Researcher: The target is a mannan endo-1,4-beta-mannosidase from Bdelloidea, possibly one domain of it: MFVGTNFWYGANLGSNGTGGNRVRLVRELDHLHALGVNNLRVQAGSEGPDTEPWRIVPSMQPSPGMYNVDVLDGLDFLLYEMGKRQMRAVMCLNNFWQWSGGFAQYVAWANGTAITIPYPGSYEQFEVFSAQFYSLTEATELFDNHIRFLLARTNRYTNVPYTNDTTIIY

The starting design is a 67-residue minibinder: MSDYDRFFKRVKEVFDEVLKKYPNATEIFLDLDGPPEINYMKMTVKEGNVVDEYHIIMRDGEIIVLH

Here is the predicted structure of the unmutated complex.
Amino acid sequence: MFVGTNFWYGANLGSNGTGGNRVRLVRELDHLHALGVNNLRVQAGSEGPDTEPWRIVPSMQPSPGMYNVDVLDGLDFLLYEMGKRQMRAVMCLNNFWQWSGGFAQYVAWANGTAITIPYPGSYEQFEVFSAQFYSLTEATELFDNHIRFLLARTNRYTNVPYTNDTTIIY
Amino acid sequence: MSDYDRFFKRVKEVFDEVLKKYPNATEIFLDLDGPPEINYMKMTVKEGNVVDEYHIIMRDGEIIVLH
């Protein structure tokens, strides 16, 4: 039997700054471990300024190529604590949902900061706006840069490169 | 006992009930609330073609299970 969880806020909870709560993170991992959870989906990306409504804050990447170091440290800390418990991290590098920024934010960056994301408008309008990601070379390049940035990291707490970390499942 | 600890104690109780009800389950999936507080979990169980869902809610110090 597989017991999994959607632990989307783990890096934020692990943050060494605003929004972090490492006592809760460790306690929550202990509870999940006791239930037999050994596979967690973790959000390894969140995009857009902290002032944008309907978003998780603080954002991991508030502007293109600019990163919140406390949230990145939180991701390192999360992976370190999961590894101690033989928990595996399924790394979600981006998603389609507004709450994490996602593809819509990459589209907005590609078209210029004056472009308004249609949210919470109709789901169809949001979906059509976000789907532009696949046809906008600048948007896909920005996302590829995020992927390369993460893959180039060495975990501060384990000293293991992300590409060699057996805790991570891509 | 904190509300956080009471919440996870109730989660454990529901989890054990799910295991009794679905002894041949292939998957249990836990969807949790994020910051600032934990006040909700959805527990989804899969046994063959049967999918079942439990909702565990913390509200004003009270824990409610919806099934």

Where does it sit?

Modeller: The binder's first strand pairs with the target's strand around F2 to N6. Its first helix lies against the target helix bearing R24, R27, E28, H31 and L35, and a loop reaches the target's Y9 and R24. All structures and effects on binding here are a model's predictions, not measurements.

Researcher: With that design as the baseline, what does D5G do in the binder's first helix?

Modeller: D5 only grazes the target's R27 and H31, yet the mutation is predicted to weaken binding. Glycine makes no lasting contact, and the binder's F8 leaves the target's E28. Glycine may loosen the helix, besides removing an acid near an arginine.

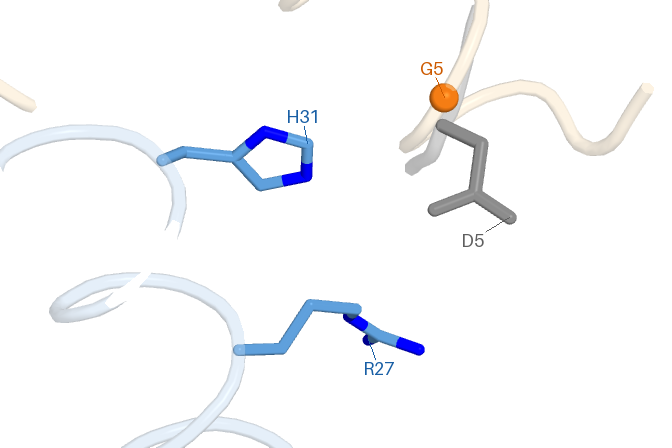
D5G beside the target's R27 and H31, with the old side chain gray, the new one orange and target residues blue. Here and below, any dashes link polar atoms that lie close in one sampled model; a bond that most other predictions lack is treated as absent in the text.

Researcher: What about F15K/F29W?

Modeller: F15, in the helix, rests on the target's V3 and L35, and F29, in the strand, covers its G4, T5, N6 and R41. The pair is expected to enhance affinity and becomes the baseline. K15 keeps both contacts and hydrogen-bonds to the backbone of L35, while W29 trades the target's N6 for F2. The binder's D5 also engages the target's R27 and H31. Either mutation could be responsible.

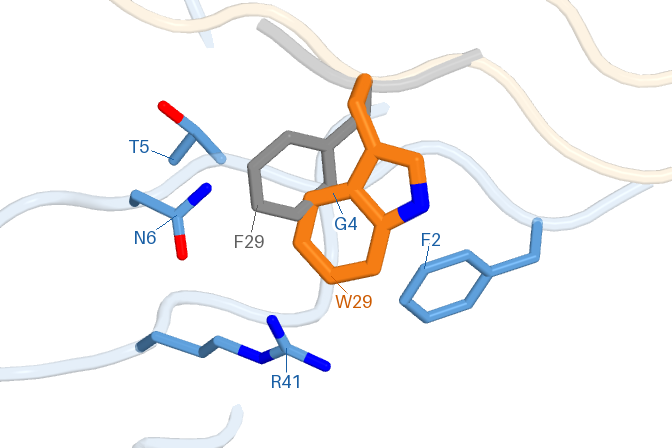
F29W with the target's F2, G4, T5, N6 and R41.

Researcher: The binder's loop residue G34 skims the target's W8, Y9 and R24. How does G34L fare?

Modeller: The modelled interaction gets weaker. Leucine merely brushes Y9, and the binder's K15 stops resting on the target's L35. The loop may need backbone angles that glycine adopts more easily.

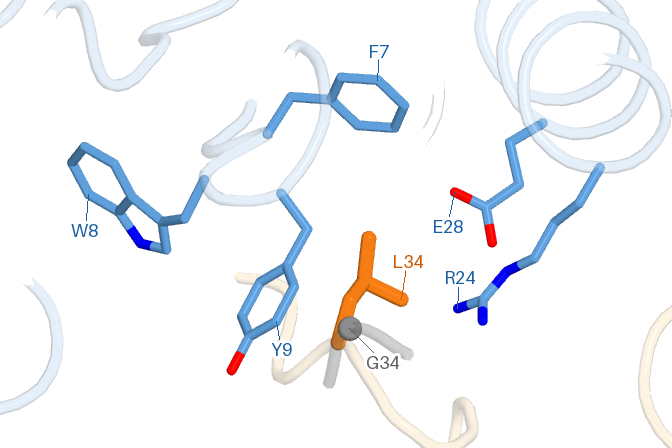
G34L among the target's F7, W8, Y9, R24 and E28.

Researcher: And combined, as D5W/G34L?

Modeller: In this baseline D5 forms a salt bridge with the target's R27 and a hydrogen bond with H31, while G34 makes the same faint contacts. This variant is predicted to impair binding severely. W5 leans on the target's H31 and L34 on its Y9, but D5's polar bonds are gone, as is the hold of the binder's Y4 on the target's E28. The drop exceeds that for G34L alone, so replacing the acid probably adds harm.

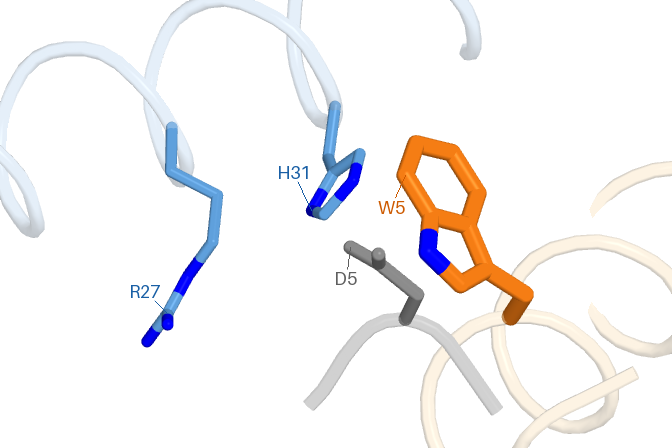
D5W next to the target's R27 and H31.

Researcher: What happens with D31E, in the binder's strand?

Modeller: D31 sits against the target's N6, hydrogen-bonding to both its backbone and side chain. Lengthening it is expected to reduce affinity. Glutamate only grazes the target's T5 and N6, so the extra methylene probably carries the carboxylate out of position.

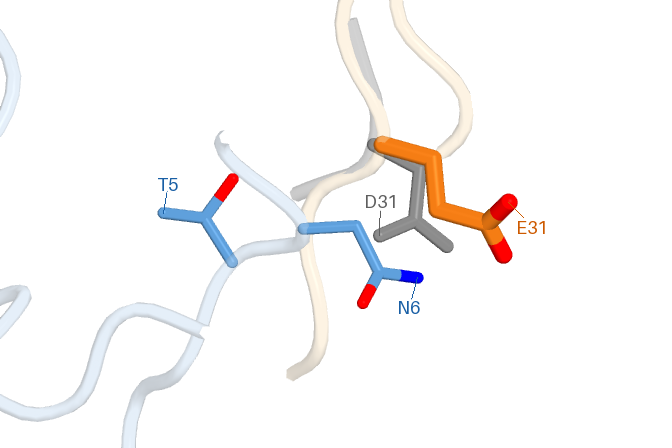
D31E near the target's T5 and N6.

Researcher: Next door in the loop, D33 has only fleeting contact with the target's W8, Y9 and R24. What about D33F?

Modeller: Predicted binding is essentially unchanged, and D33 stays. The ring finds no stable partner on the target, which suggests this side chain contributes little.

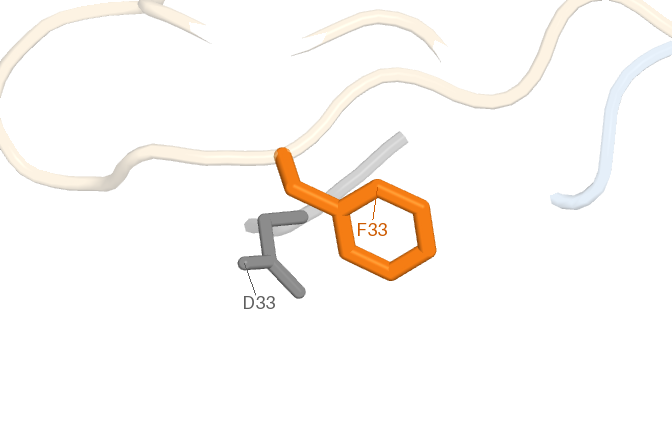
D33F, with no target residue close enough to be drawn.

Researcher: Further along the loop, I38 lies against the target's R24 and E28. What does I38Q do?

Modeller: It is predicted to strengthen binding, and Q38 joins the baseline. Glutamine still touches R24 and adds a hydrogen bond to the target's R27. The backbone of the binder's D33 also bonds to R24, although its Y4 lets go of the target's E28. A polar side chain likely suits this charged patch better than a hydrocarbon.

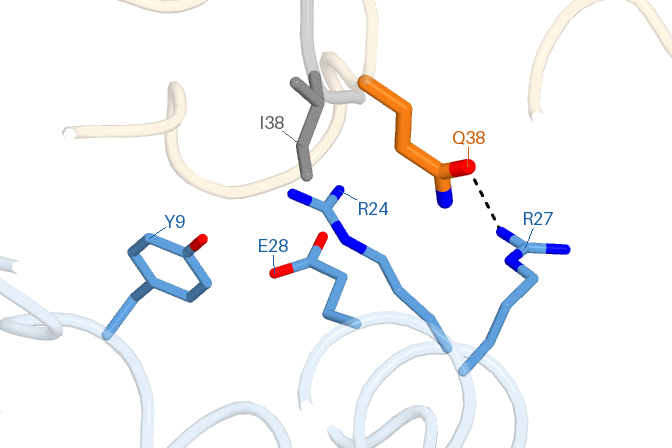
I38Q among the target's Y9, R24, R27 and E28.

Researcher: Back at D31, with its hydrogen bonds to the target's N6, how does D31N compare?

Modeller: The modelled interaction gets much weaker. Asparagine keeps the hydrogen bonds but fits less snugly, and the binder's I28, W29 and L32 each lose some packing. Taken with D31E, this suggests that both aspartate's length and its charge matter.

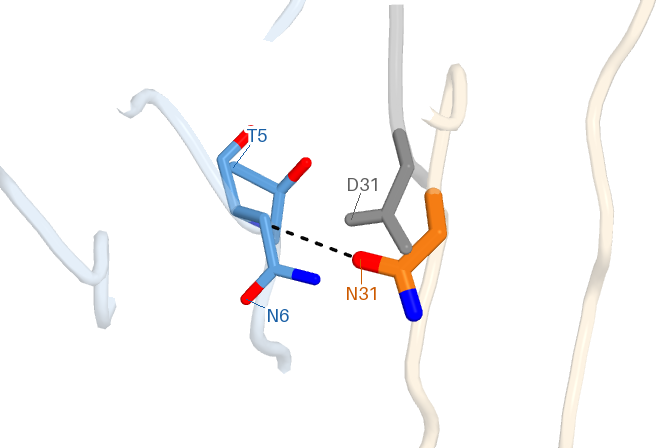
D31N alongside the target's T5 and N6.

Researcher: And I28L?

Modeller: I28 pairs through its backbone with the target's F2 and G4, and its side chain meets M1 and V3. The swap is expected to make little difference, so I28 remains. Leucine gives up M1 but preserves the pairing and the V3 contact, which apparently suffices.

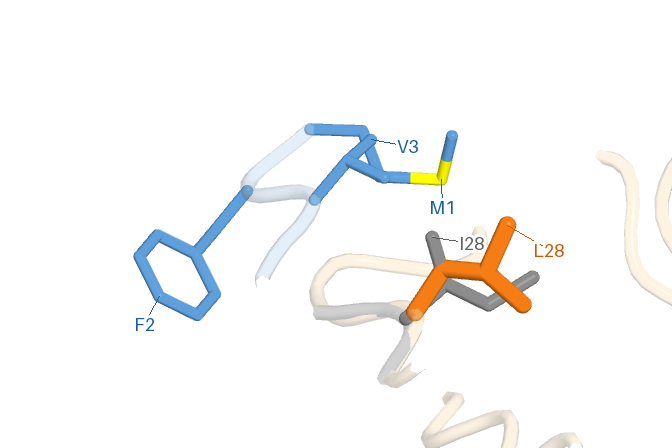
I28L with the target's M1, F2 and V3.

Researcher: The binder's Q38 touches the target's R24 and bonds to R27. What comes of Q38S?

Modeller: Predicted affinity holds about level, and the baseline keeps glutamine. Serine hydrogen-bonds to the target's R24 and E28 instead. The patch seems to offer polar side chains a choice of partners.

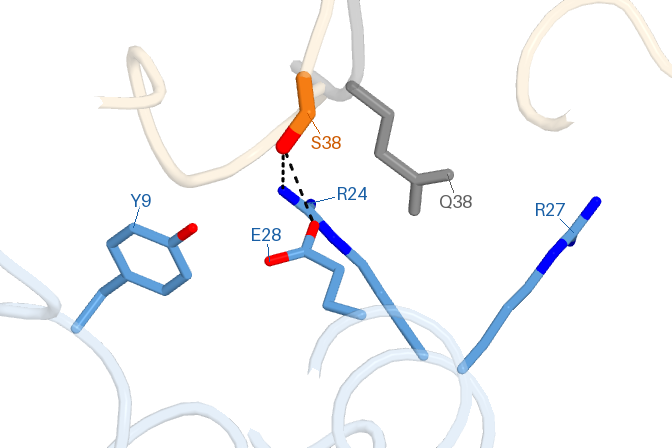
Q38S amid the target's Y9, R24, R27 and E28.

Researcher: What does the reversion W29F do?

Modeller: W29 now spans the target's F2, G4, T5, N6 and R41. Going back is predicted to weaken binding sharply. Phenylalanine no longer reaches F2, the binder's L30 leaves the target's V37, and D31 loses part of its grip on N6. This isolates tryptophan's value in the current baseline, probably from its broader ring, though it leaves K15's contribution unknown.

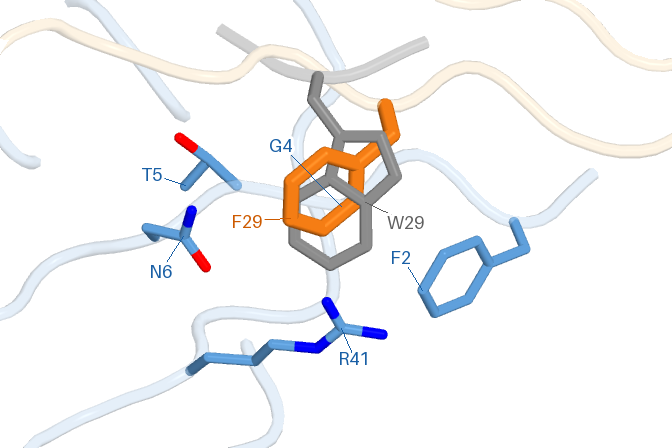
W29F over the target's F2, G4, T5, N6 and R41.

Researcher: How about Y4F/L32A?

Modeller: The binder's Y4, in the helix, rests on the target's R27 and H31. Its L32, ending the strand, meets the target's E28 and the target's own L32. Together the mutations are expected to hurt badly. F4 retains only H31, and alanine has no steady contact. A gap left by the leucine is a plausible cause, but the two effects can't be separated.

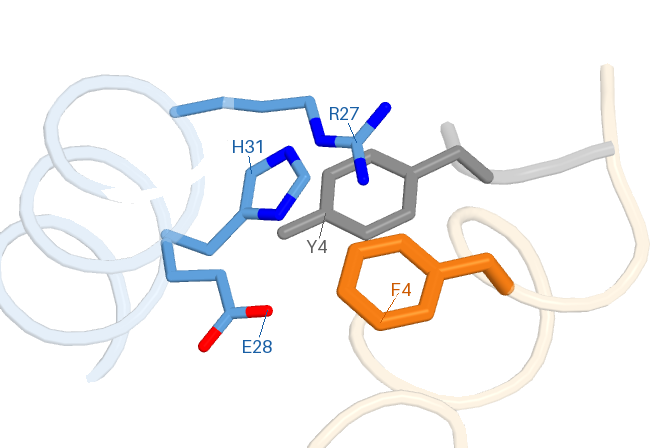
Y4F beside the target's R27, E28 and H31.

Researcher: G34 still only skims the target's W8, Y9 and R24. What does G34L do on this baseline?

Modeller: It is again predicted to impair binding. Leucine now settles against Y9, but the binder's L30 loses the target's V37, and D31 loses its bond to the target's N6 backbone. Reshaping the loop may disturb the strand leading into it.

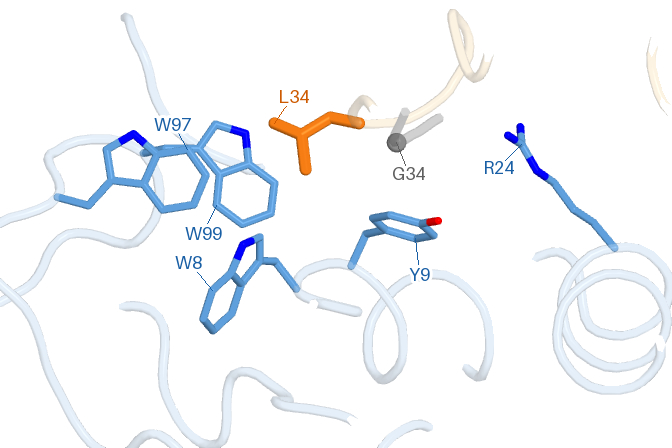
G34L with the target's W8, Y9, R24, W97 and W99.

Researcher: In the binder's helix, K12 lies against the target's L35. What about K12F?

Modeller: This is expected to reduce affinity greatly. The complex has no reliably predicted arrangement, so there are no new contacts to interpret. A rigid ring may not fit where flexible lysine does, but that is speculation.

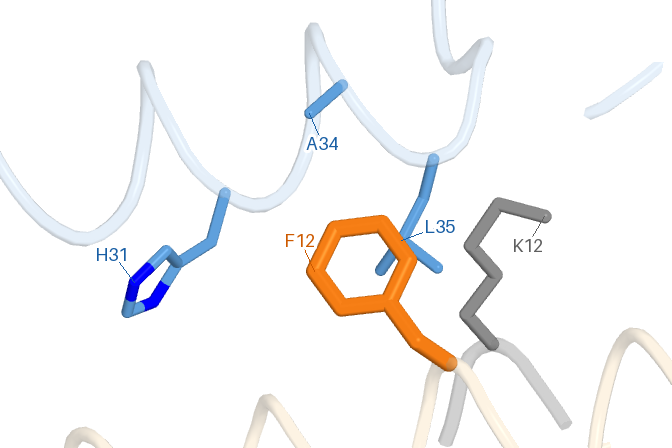
K12F near the target's H31, A34 and L35.

Researcher: And E27Q, where the binder's strand touches the target's F2?

Modeller: The modelled interaction gets weaker. Glutamine still touches F2, while the binder's W29 slips off the target's N6. The negative charge may matter, though the contacts don't show why.

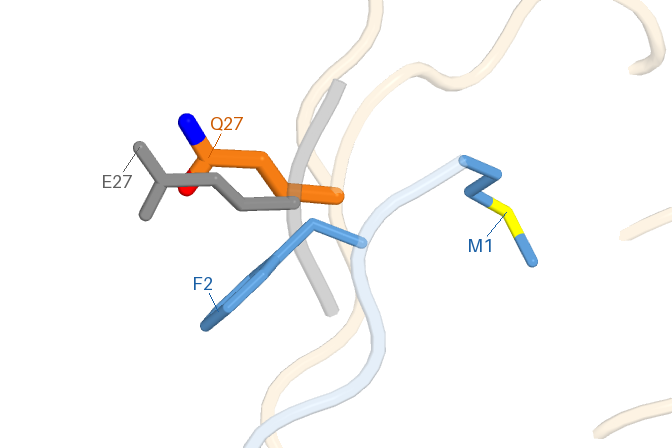
E27Q next to the target's M1 and F2.

Researcher: What does Y4E do, given that Y4 rests on the target's R27 and H31?

Modeller: It is predicted to improve binding and is carried into the baseline. Glutamate keeps both contacts, forms a salt bridge with R27 and hydrogen-bonds to H31, which the binder's D5 releases. An acid likely complements these neighbours better than an aromatic ring does.

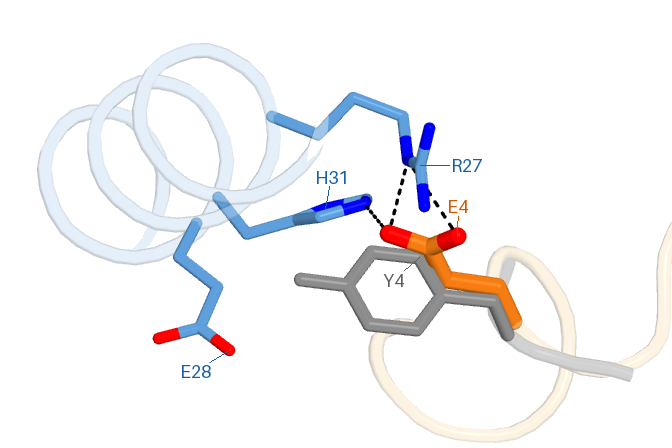
Y4E with the target's R27, E28 and H31.

Researcher: How does L30F fare in the binder's strand?

Modeller: L30 bonds through its backbone to the target's G4 and T5, and its side chain nestles against L35 and V37. The mutation is expected to hurt. Phenylalanine adds packing on the target's V3 and T5, but the binder's W29 and D31 both lose contact with N6, wholly or in part. The extra bulk may nudge the strand away.

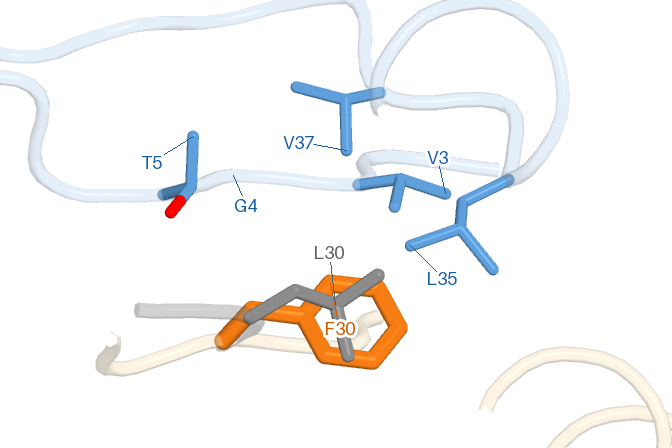
L30F among the target's V3, G4, T5, L35 and V37.

Researcher: Returning to K12 and its contact with the target's L35, what about K12V?

Modeller: Binding is predicted to weaken substantially. Valine still reaches L35, but the binder's L30, D31 and Q38 lose contacts with the target's V37, N6 and R24, respectively. With both hydrophobic replacements faring poorly, lysine's flexibility or charge may help hold the binder's shape. The local contact doesn't explain it.

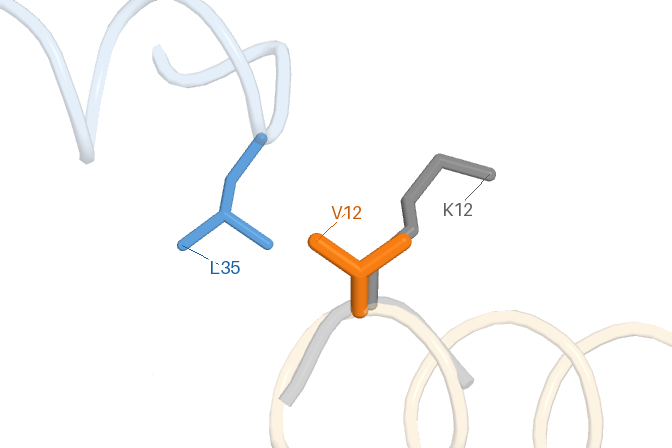
K12V against the target's L35.

Researcher: And E27R, at the binder's contact with the target's F2?

Modeller: The modelled interaction gets far weaker. Arginine still meets F2, but the binder's D31 loses its bond to the target's N6 backbone, and E37 and Q38 come off the target's R24. Reversing the charge costs more than neutralizing it, which points to an electrostatic role, although E27 shows no salt bridge with the target.

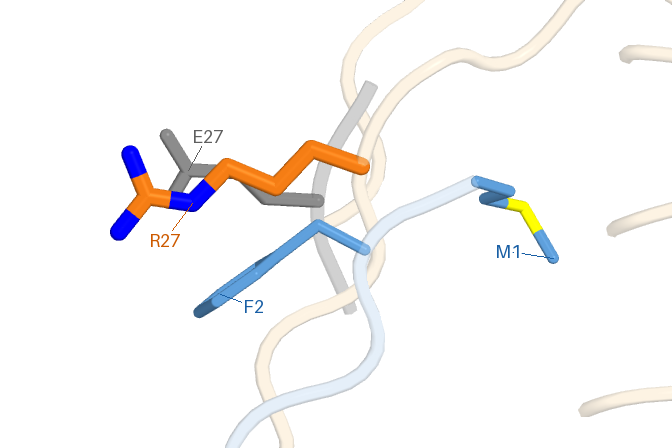
E27R beside the target's M1 and F2.

Researcher: Which design comes out best overall?

Modeller: The one carrying Y4E/F15K/F29W/I38Q: MSDEDRFFKRVKEVKDEVLKKYPNATEIWLDLDGPPEQNYMKMTVKEGNVVDEYHIIMRDGEIIVLH

It is predicted to bind far better than the starting design, and its modelled interface is confident.

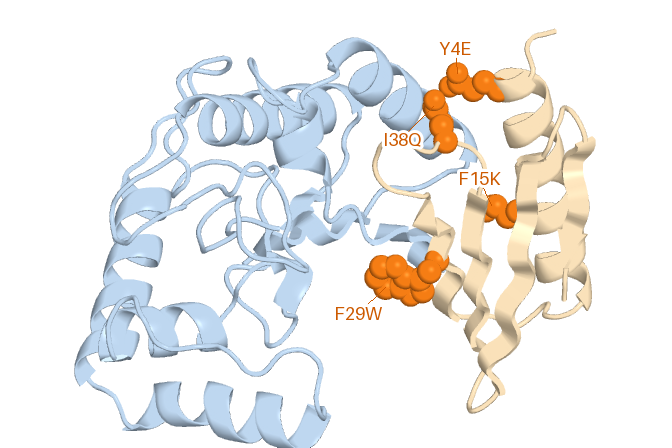
The whole final complex, with the target pale blue, the binder pale orange and side chains that differ from the start as orange spheres.

Researcher: So what does this target want from a binder?

Modeller: The predictions favor a strand whose backbone, at binder positions 26, 28 and 30, bonds to the target's F2, G4 and T5. Along it they favor glutamate at 27, isoleucine or leucine at 28, tryptophan at 29, leucine at 30 and aspartate at 31 to grip the target's N6. Leucine at 32 is probably worth keeping.

In the binder's helix, they favor acids at 4 and 5 near the target's R27 and H31, with F8, V11 and K12 around the target's L35 and K15 bonding to its backbone. In the loop, they favor glycine at 34 and a polar side chain at 38 near the target's R24, while position 33 seems tolerant.

They argue against extra bulk at binder positions 30 and 34, hydrophobic replacements for K12, and removing the negative charge at 5, 27 or 31. Added packing is not expected to help when it loosens the strand's hold on the target's N6.